# Fitting a minibinder to the ribonuclease P protein

An arginine sits on a loop of the bacterial ribonuclease P protein, offering a binder both a positive charge to pair with and a long side chain to lean against. Nearby lie exposed strands and a helix with more arginines. Our 64-residue minibinder covers this site with its first and third helices.

Target sequence: MKRRFRLRHRSDFERVRRAGKTIPHPLVLFVVAPNSLDTVRIGVVAGRVVGSAVQRNRAKRWLRACLQEFLPALPPGWDVVAFARRPIIEAGFWKTRAAVEESLKRAGLLPVNGKYERRLSE

Starting binder: MSGEAMFLKPVAYKVLEQAGINPEEVMEKFKVELKKNYPDSDKMSDTDVMELFLYFVTDYVLAQ

Co-folded model of the target and the binder:
Amino acid sequence: MKRRFRLRHRSDFERVRRAGKTIPHPLVLFVVAPNSLDTVRIGVVAGRVVGSAVQRNRAKRWLRACLQEFLPALPPGWDVVAFARRPIIEAGFWKTRAAVEESLKRAGLLPVNGKYERRLSE
Amino acid sequence: MSGEAMFLKPVAYKVLEQAGINPEEVMEKFKVELKKNYPDSDKMSDTDVMELFLYFVTDYVLAQ
């Protein structure tokens, strides 16, 4: 994921926390907040209680891959933080993708009608 | 760790507030479950405990 789409600074995470809307899901917790930019920025978090270092890195890689797939469909002007929840470790990539898509729809960042399809499926 | 513990509790509180639930009441329930499921939790970092709290409150809201 390109650097301009990454939420990296502590102050940006603090702002999302204070102003953001939370979207609970069994596999992930999304927090979304408006920003003043012409882009979307993504942060992913997997704390130590999610699993081992290897499991946490895998969960973060899955979340980033899923968010990268949906990135072209997301409106500019939003910061998005995804918190991995422990069940993601055993759920696998495809259930994680479904959870991310559902969470983005609930956040109002993807259309609720139909399913987003990447062109690579062609 | 430098910001994560400071931010996890407020996120958990926001999850509860969005659901119309008193955060202090759920914190007390969490403390009971924490000692039951993690008997050595007083040796855990504040960040790890707050992450467990975030998971607990998220499950709590999803079960409503």

Every structure and change in binding here is a computer prediction, not a lab measurement. Each mutant is built on, and compared with, the best design so far, called the baseline.

## 1. M6Q and Q18Y

Both edits fall in the binder's helix 1. Met6 only grazes the target's Arg10, while Gln18 rests against its Lys21 and Thr22, hydrogen bonding to the threonine's backbone and side chain.

With M6Q and Q18Y, the binder is predicted to bind less avidly, so the baseline stays. The mutant has no reliable pose. A tyrosine ring probably cannot reproduce the amide's hydrogen bonds, though M6Q may contribute.

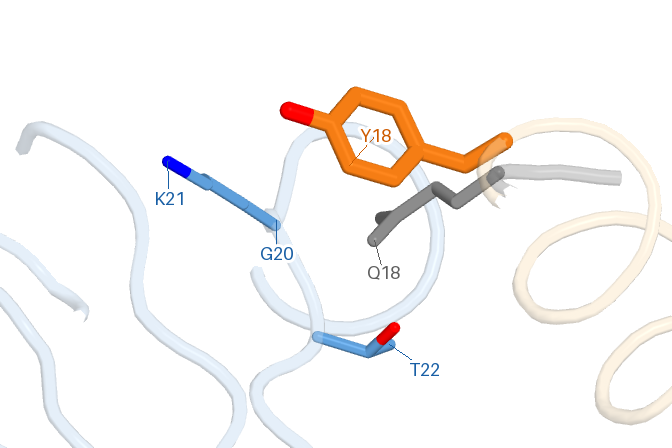
Q18Y laid onto the baseline's pose near the target's Gly20, Lys21 and Thr22, with the old side chain gray, the new one orange and target residues blue. Only one of the repeated predictions is pictured each time, with dashes for its possible hydrogen bonds; the description keeps to bonds found in a majority of the models.

## 2. P10W and T58Y

The binder's Pro10, in helix 1, lies against the target's Arg17. Its Thr58, in helix 3, meets the target's Pro24 and Arg85, the loop arginine.

By the model's reckoning, this mutant is a far weaker binder than the baseline, and it is dropped. It cannot be placed with confidence, perhaps because one or both rings need more room than the compact originals.

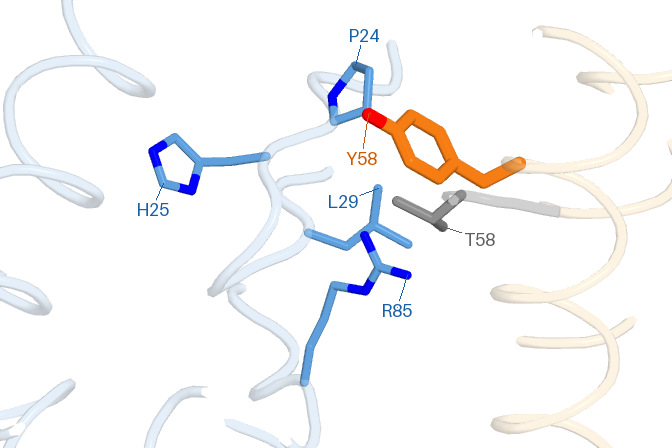
T58Y beside the target's Pro24, His25, Leu29 and Arg85.

## 3. Q18Y and L62T

Q18Y again replaces the partner of the target's Thr22. L62T changes a helix 3 leucine that covers the target's Pro24, His25 and Pro26.

The mutant is expected to associate less readily than the baseline, which stands. No dependable pose emerges. Suspicion of the tyrosine grows, but a short, polar threonine could also cover the prolines poorly.

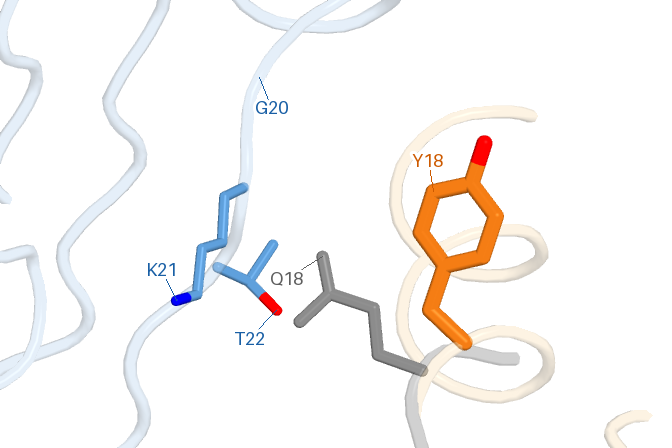
Q18Y overlaid on the baseline's pose, by the target's Gly20, Lys21 and Thr22.

## 4. M6E and Y55E

The binder's Met6 brushes the target's Arg10. Its Tyr55, in helix 3, lies against the target's Val49, Val50 and Arg85 and hydrogen bonds to the Ala84 backbone, while its own backbone bonds to Arg85.

With M6E and Y55E, the binder is predicted to bind far more avidly, and both edits enter the baseline.

Glu55 keeps the Val49 and Arg85 contacts, adding a salt bridge to Arg85 and a hydrogen bond to the target's Arg86 backbone. The binder's Glu51 gives up some contact with the target's Gly47 and Val49. Charge pairing at position 55 is the likeliest explanation, although Glu6, with no steady partner, might help by making the binder more negative.

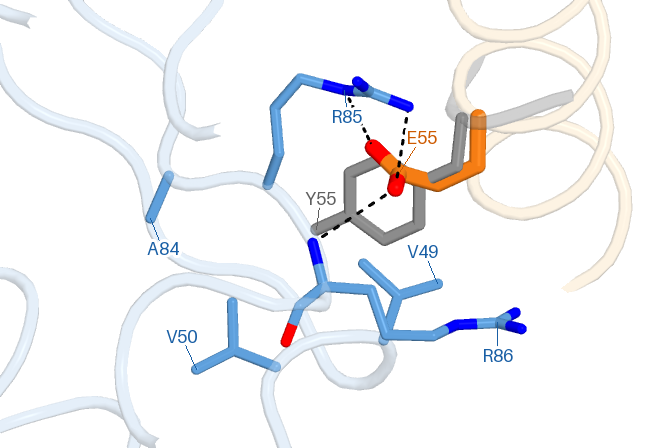
Y55E among the target's Val49, Val50, Ala84, Arg85 and Arg86.

## 5. L54Y and E55I

The binder's Leu54 sits on Leu29 and Phe83 in the target's strands, and its neighbor Glu55 holds the target's Arg85.

The model rates this mutant a much weaker binder, so neither edit stays. Its pose is uncertain. Isoleucine cannot form a salt bridge, and tyrosine may crowd the hydrophobic patch, so either could be responsible.

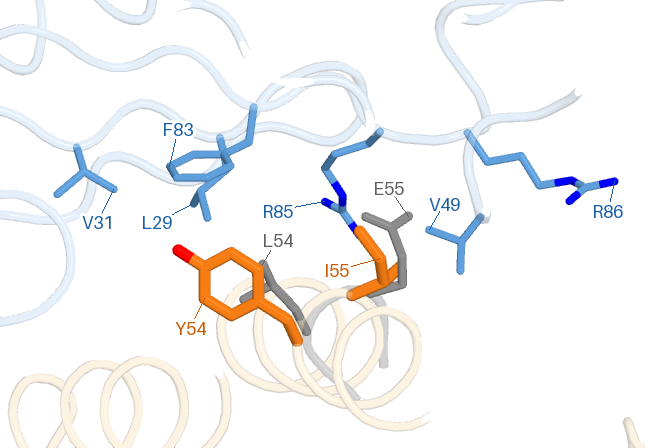
E55I and L54Y with the target's Leu29, Val31, Val49, Phe83, Arg85 and Arg86.

## 6. L52W and T58W

Two tryptophans go into helix 3. They replace Leu52, which skims the target's Val49 and Arg86, and Thr58, which leans on the target's Arg85.

This mutant is computed to associate far less readily and is set aside, with no trustworthy pose. A large ring at position 58 has again accompanied a steep fall, which suggests limited space there.

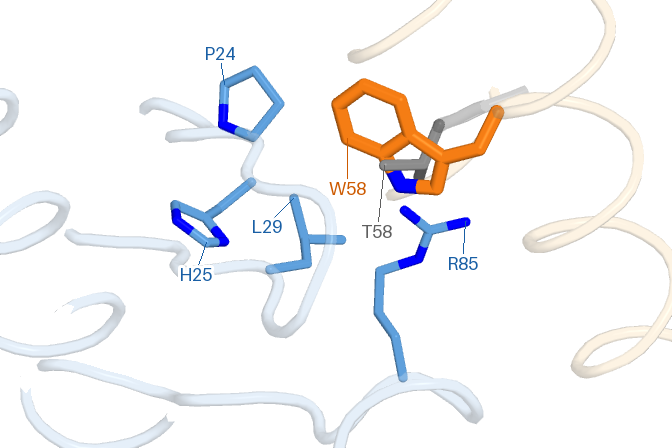
T58W near the target's Pro24, His25, Leu29 and Arg85.

## 7. P10M and L52E

In the baseline, the binder's Pro10 hardly reaches the target's Arg17 and Arg18, and its Leu52 makes only glancing contact with the target's Val49 and Arg86.

With P10M and L52E, the binder is expected to bind more avidly, and this becomes the baseline.

Met10 settles against Arg17, and Glu52 forms a salt bridge with Arg86. Methionine generally suits a helix better than proline, and an acid complements this basic loop, but the two contributions cannot be separated here.

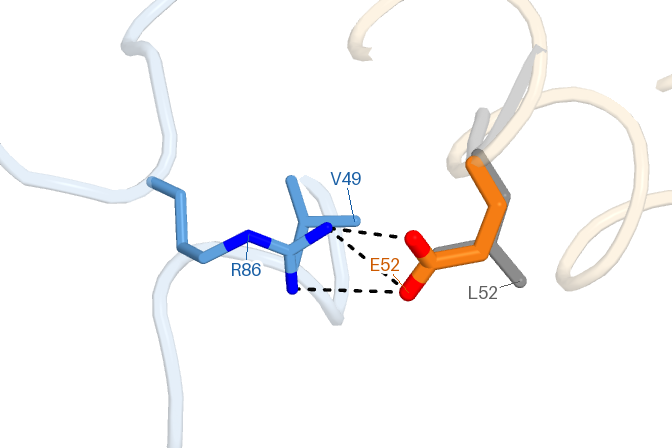
L52E beside the target's Val49 and Arg86.

## 8. F7Y and L62G

The binder's Phe7, in helix 1, nestles among the target's Phe13, Glu14, Arg17 and Phe83. Its Leu62 covers the target's Pro24 to Pro26.

By the model's reckoning, the mutant is far weaker than the baseline, which stays. Without a reliable pose, we can only infer that burying a hydroxyl is costly, or that glycine removes packing and loosens the helix.

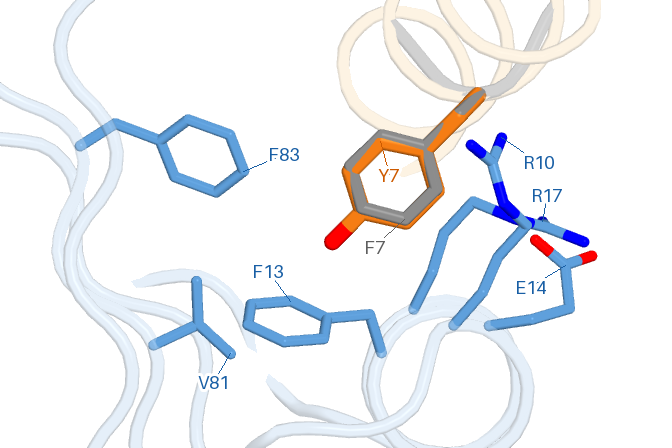
F7Y among the target's Arg10, Phe13, Glu14, Arg17, Val81 and Phe83.

## 9. V15Q and T58L

The binder's Val15, in helix 1, touches the target's Thr22 and Leu29, while its Thr58 rests on the target's Arg85.

The mutant is predicted to associate much less readily and is not kept.

Gln15 hydrogen bonds to Thr22 and touches the target's Pro24, and Leu58 reaches Pro24, Leu29 and Arg85. However, the binder's Val11 and Leu54 lose the target's Phe83, and Glu55 loses its bond to the target's Arg86 backbone. The larger side chains may prop the surfaces apart.

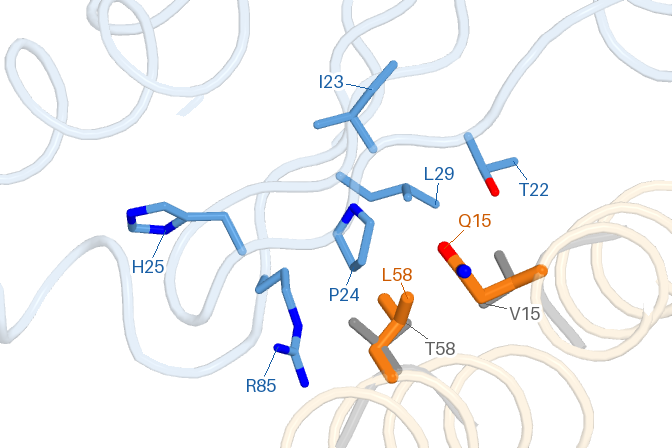
T58L and V15Q with the target's Thr22, Pro24, Leu29 and Arg85.

## 10. E51D and E52L

The binder's Glu51, in helix 3, lies on the target's Gly47 and hydrogen bonds to the backbone of Arg48 and Val49. Its Glu52 pairs with the target's Arg86.

With E51D and E52L, predicted binding is about as before, and the baseline is unchanged.

Asp51 touches Gly47 and Val49 without the hydrogen bonds, and Leu52 merely brushes Val49. Helix 1 trades some contact with the target's Arg17 and Arg18 for its Phe5, Leu7 and Phe13. Either that compensates, or the lost bonds are worth little.

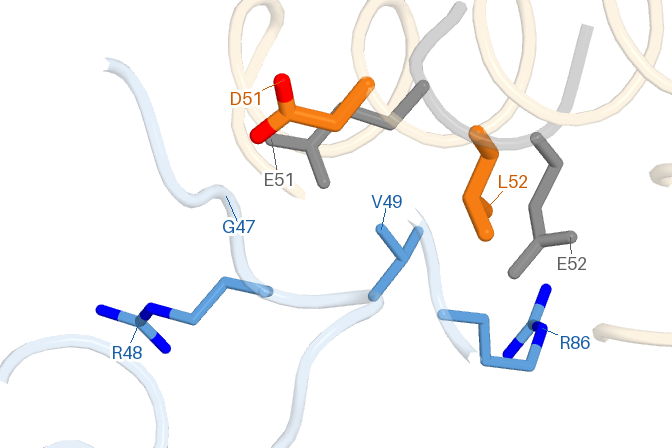
E51D and E52L near the target's Gly47, Arg48, Val49 and Arg86.

## 11. V15N and E51G

V15N replaces the valine against the target's Thr22 and Leu29. E51G removes the side chain bonded to the target's Arg48 and Val49 backbone.

The model judges this a weaker binder, so the baseline holds.

Asn15 hydrogen bonds to Thr22 but leaves Leu29, and Gly51 scarcely meets Val49. Both polar replacements for Val15 lose Leu29, hinting that hydrophobic contact matters there, though glycine could also destabilize helix 3.

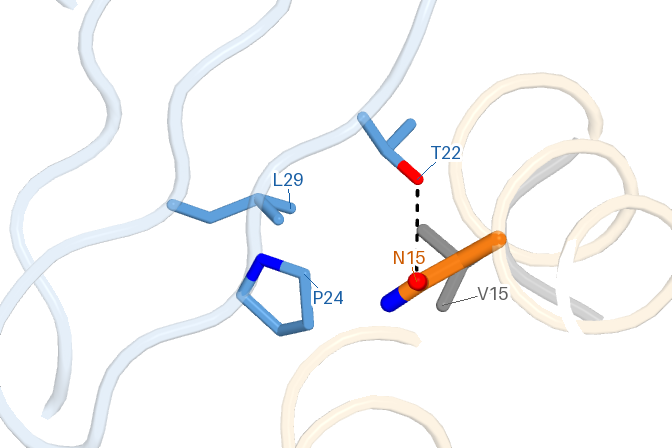
V15N beside the target's Thr22, Pro24 and Leu29.

## 12. G3E and E51D

The binder's Gly3, early in helix 1, just grazes the target's Arg10. Its Glu51, which engages the target's Gly47 to Val49, is shortened again.

The mutant is expected to associate about as readily as the baseline, which is retained.

Glu3 finds no steady partner, Asp51 keeps only faint contact, and helix 1 again exchanges some contacts for others. Glu51's hydrogen bonds look dispensable, and extra negative charge brings no evident benefit here.

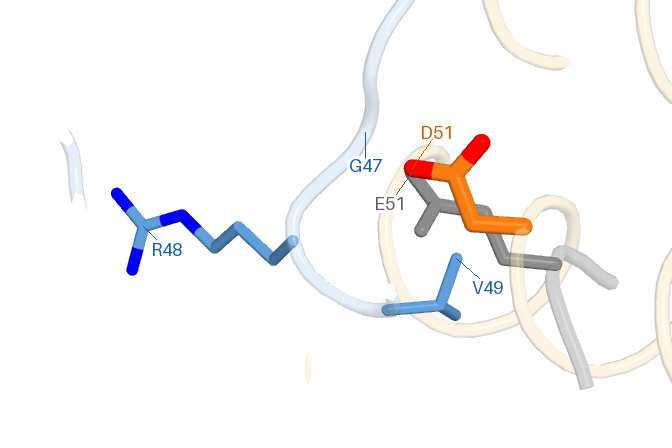
E51D by the target's Gly47, Arg48 and Val49.

## 13. Q18K and L62F

The binder's Gln18 meets the target's Lys21 and Thr22, and its Leu62 lies across the target's Pro24, His25 and Pro26.

With Q18K and L62F, the binder is computed to bind far less avidly, and both edits are discarded. There is no convincing pose to inspect. Lysine may be repelled by Lys21, or the rigid phenyl ring may fit the prolines badly.

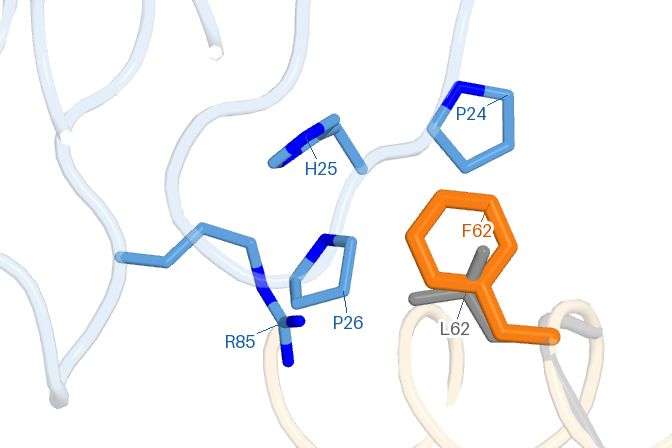
L62F laid onto the baseline's pose, with the target's Pro24, His25, Pro26 and Arg85.

## 14. Y38A and E52V

Tyr38, in a binder loop, lightly touches the target's Arg86, the salt bridge partner of the binder's Glu52.

By the model's reckoning, this mutant is weaker, and the baseline remains.

Ala38 has no steady target contact, and Val52 only skims the target's Val49. The missing salt bridge is an incomplete explanation, since mutant 10 tolerates its loss. Valine's poorer fit to a helix, or the loss of the tyrosine, may matter more.

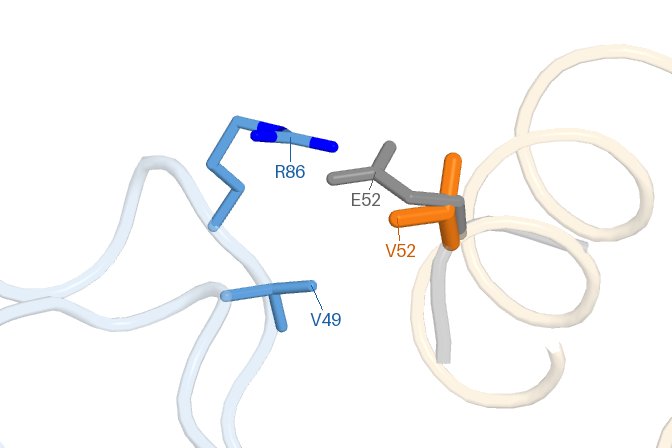
E52V near the target's Val49 and Arg86.

## 15. Q18E and L54I

The binder's Gln18 hydrogen bonds to the target's Thr22, while its Leu54 rests on the target's Leu29 and Phe83.

The mutant is predicted to associate about as readily as the baseline and does not replace it.

Glu18 preserves glutamine's contacts, probably because their shapes are so similar. Ile54 sits more loosely on its patch, while the binder's Phe7 leaves the target's Arg17 for hydrophobic contacts that may compensate.

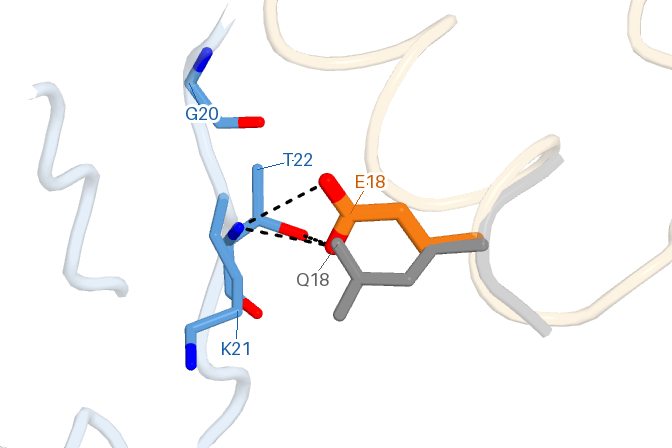
Q18E beside the target's Gly20, Lys21 and Thr22.

## 16. Q18N and E52L

Q18N shortens the amide facing the target's Lys21 and Thr22, and E52L replaces the acid paired with the target's Arg86.

With these edits, the binder is expected to bind much as before, so the baseline stays.

Asn18 retains a hydrogen bond to the Thr22 side chain, which may be enough, though the binder's Lys14 loses its bond to the target's Gly20. Leu52 makes only slight contact, again suggesting that the Arg86 salt bridge is optional.

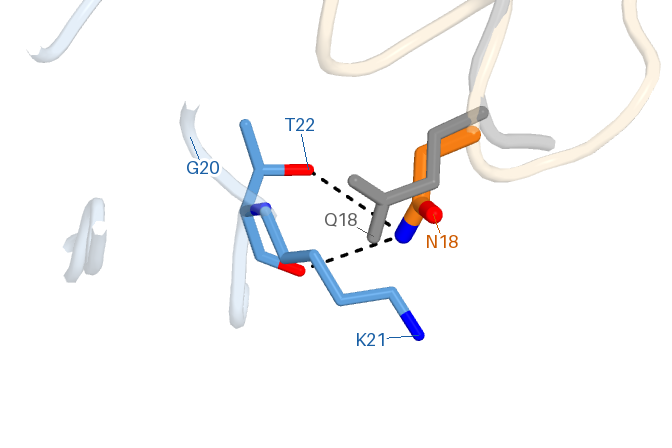
Q18N beside the target's Gly20, Lys21 and Thr22.

## What this target wants

The best design is mutant 7, which carries M6E, P10M, L52E and Y55E and is predicted to bind far better than the start.

Final binder: MSGEAEFLKMVAYKVLEQAGINPEEVMEKFKVELKKNYPDSDKMSDTDVMEEFLEFVTDYVLAQ

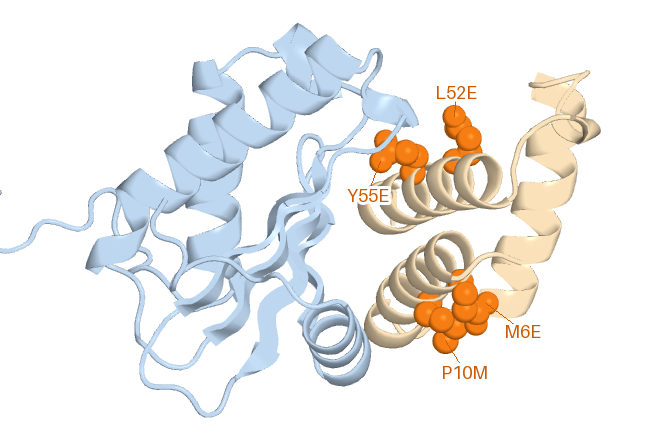
The final complex, with the target pale blue, the binder pale orange and side chains that differ from the start as orange spheres.

Because the edits come in pairs, preferences at single positions are inferences. On the binder's helix 3, the predictions favor acids facing arginines, above all Glu55, which joins Asp59 around the target's Arg85. The binder's Asp48 pairs with the target's Arg48 but is untested. Position 51 accepts either acid, and position 52 glutamate or leucine. The rest of that helix does best with leucine or isoleucine at 54, a small threonine at 58 and leucine at 62.

On helix 1, the predictions favor hydrophobic Phe7, Met10 and Val11 around the target's Arg17, and a compact Val15 over its Leu29. The binder's Lys14 bonds to the target's backbone, and position 18 suits an amide or acid that can hydrogen bond to the target's Thr22.

The predictions disfavor mutants with extra bulk at binder position 58, polar amides at 15, tyrosine or lysine at 18, tyrosine at 7 or 54, or glycine at 51, as well as those that give up Glu55 or Leu62.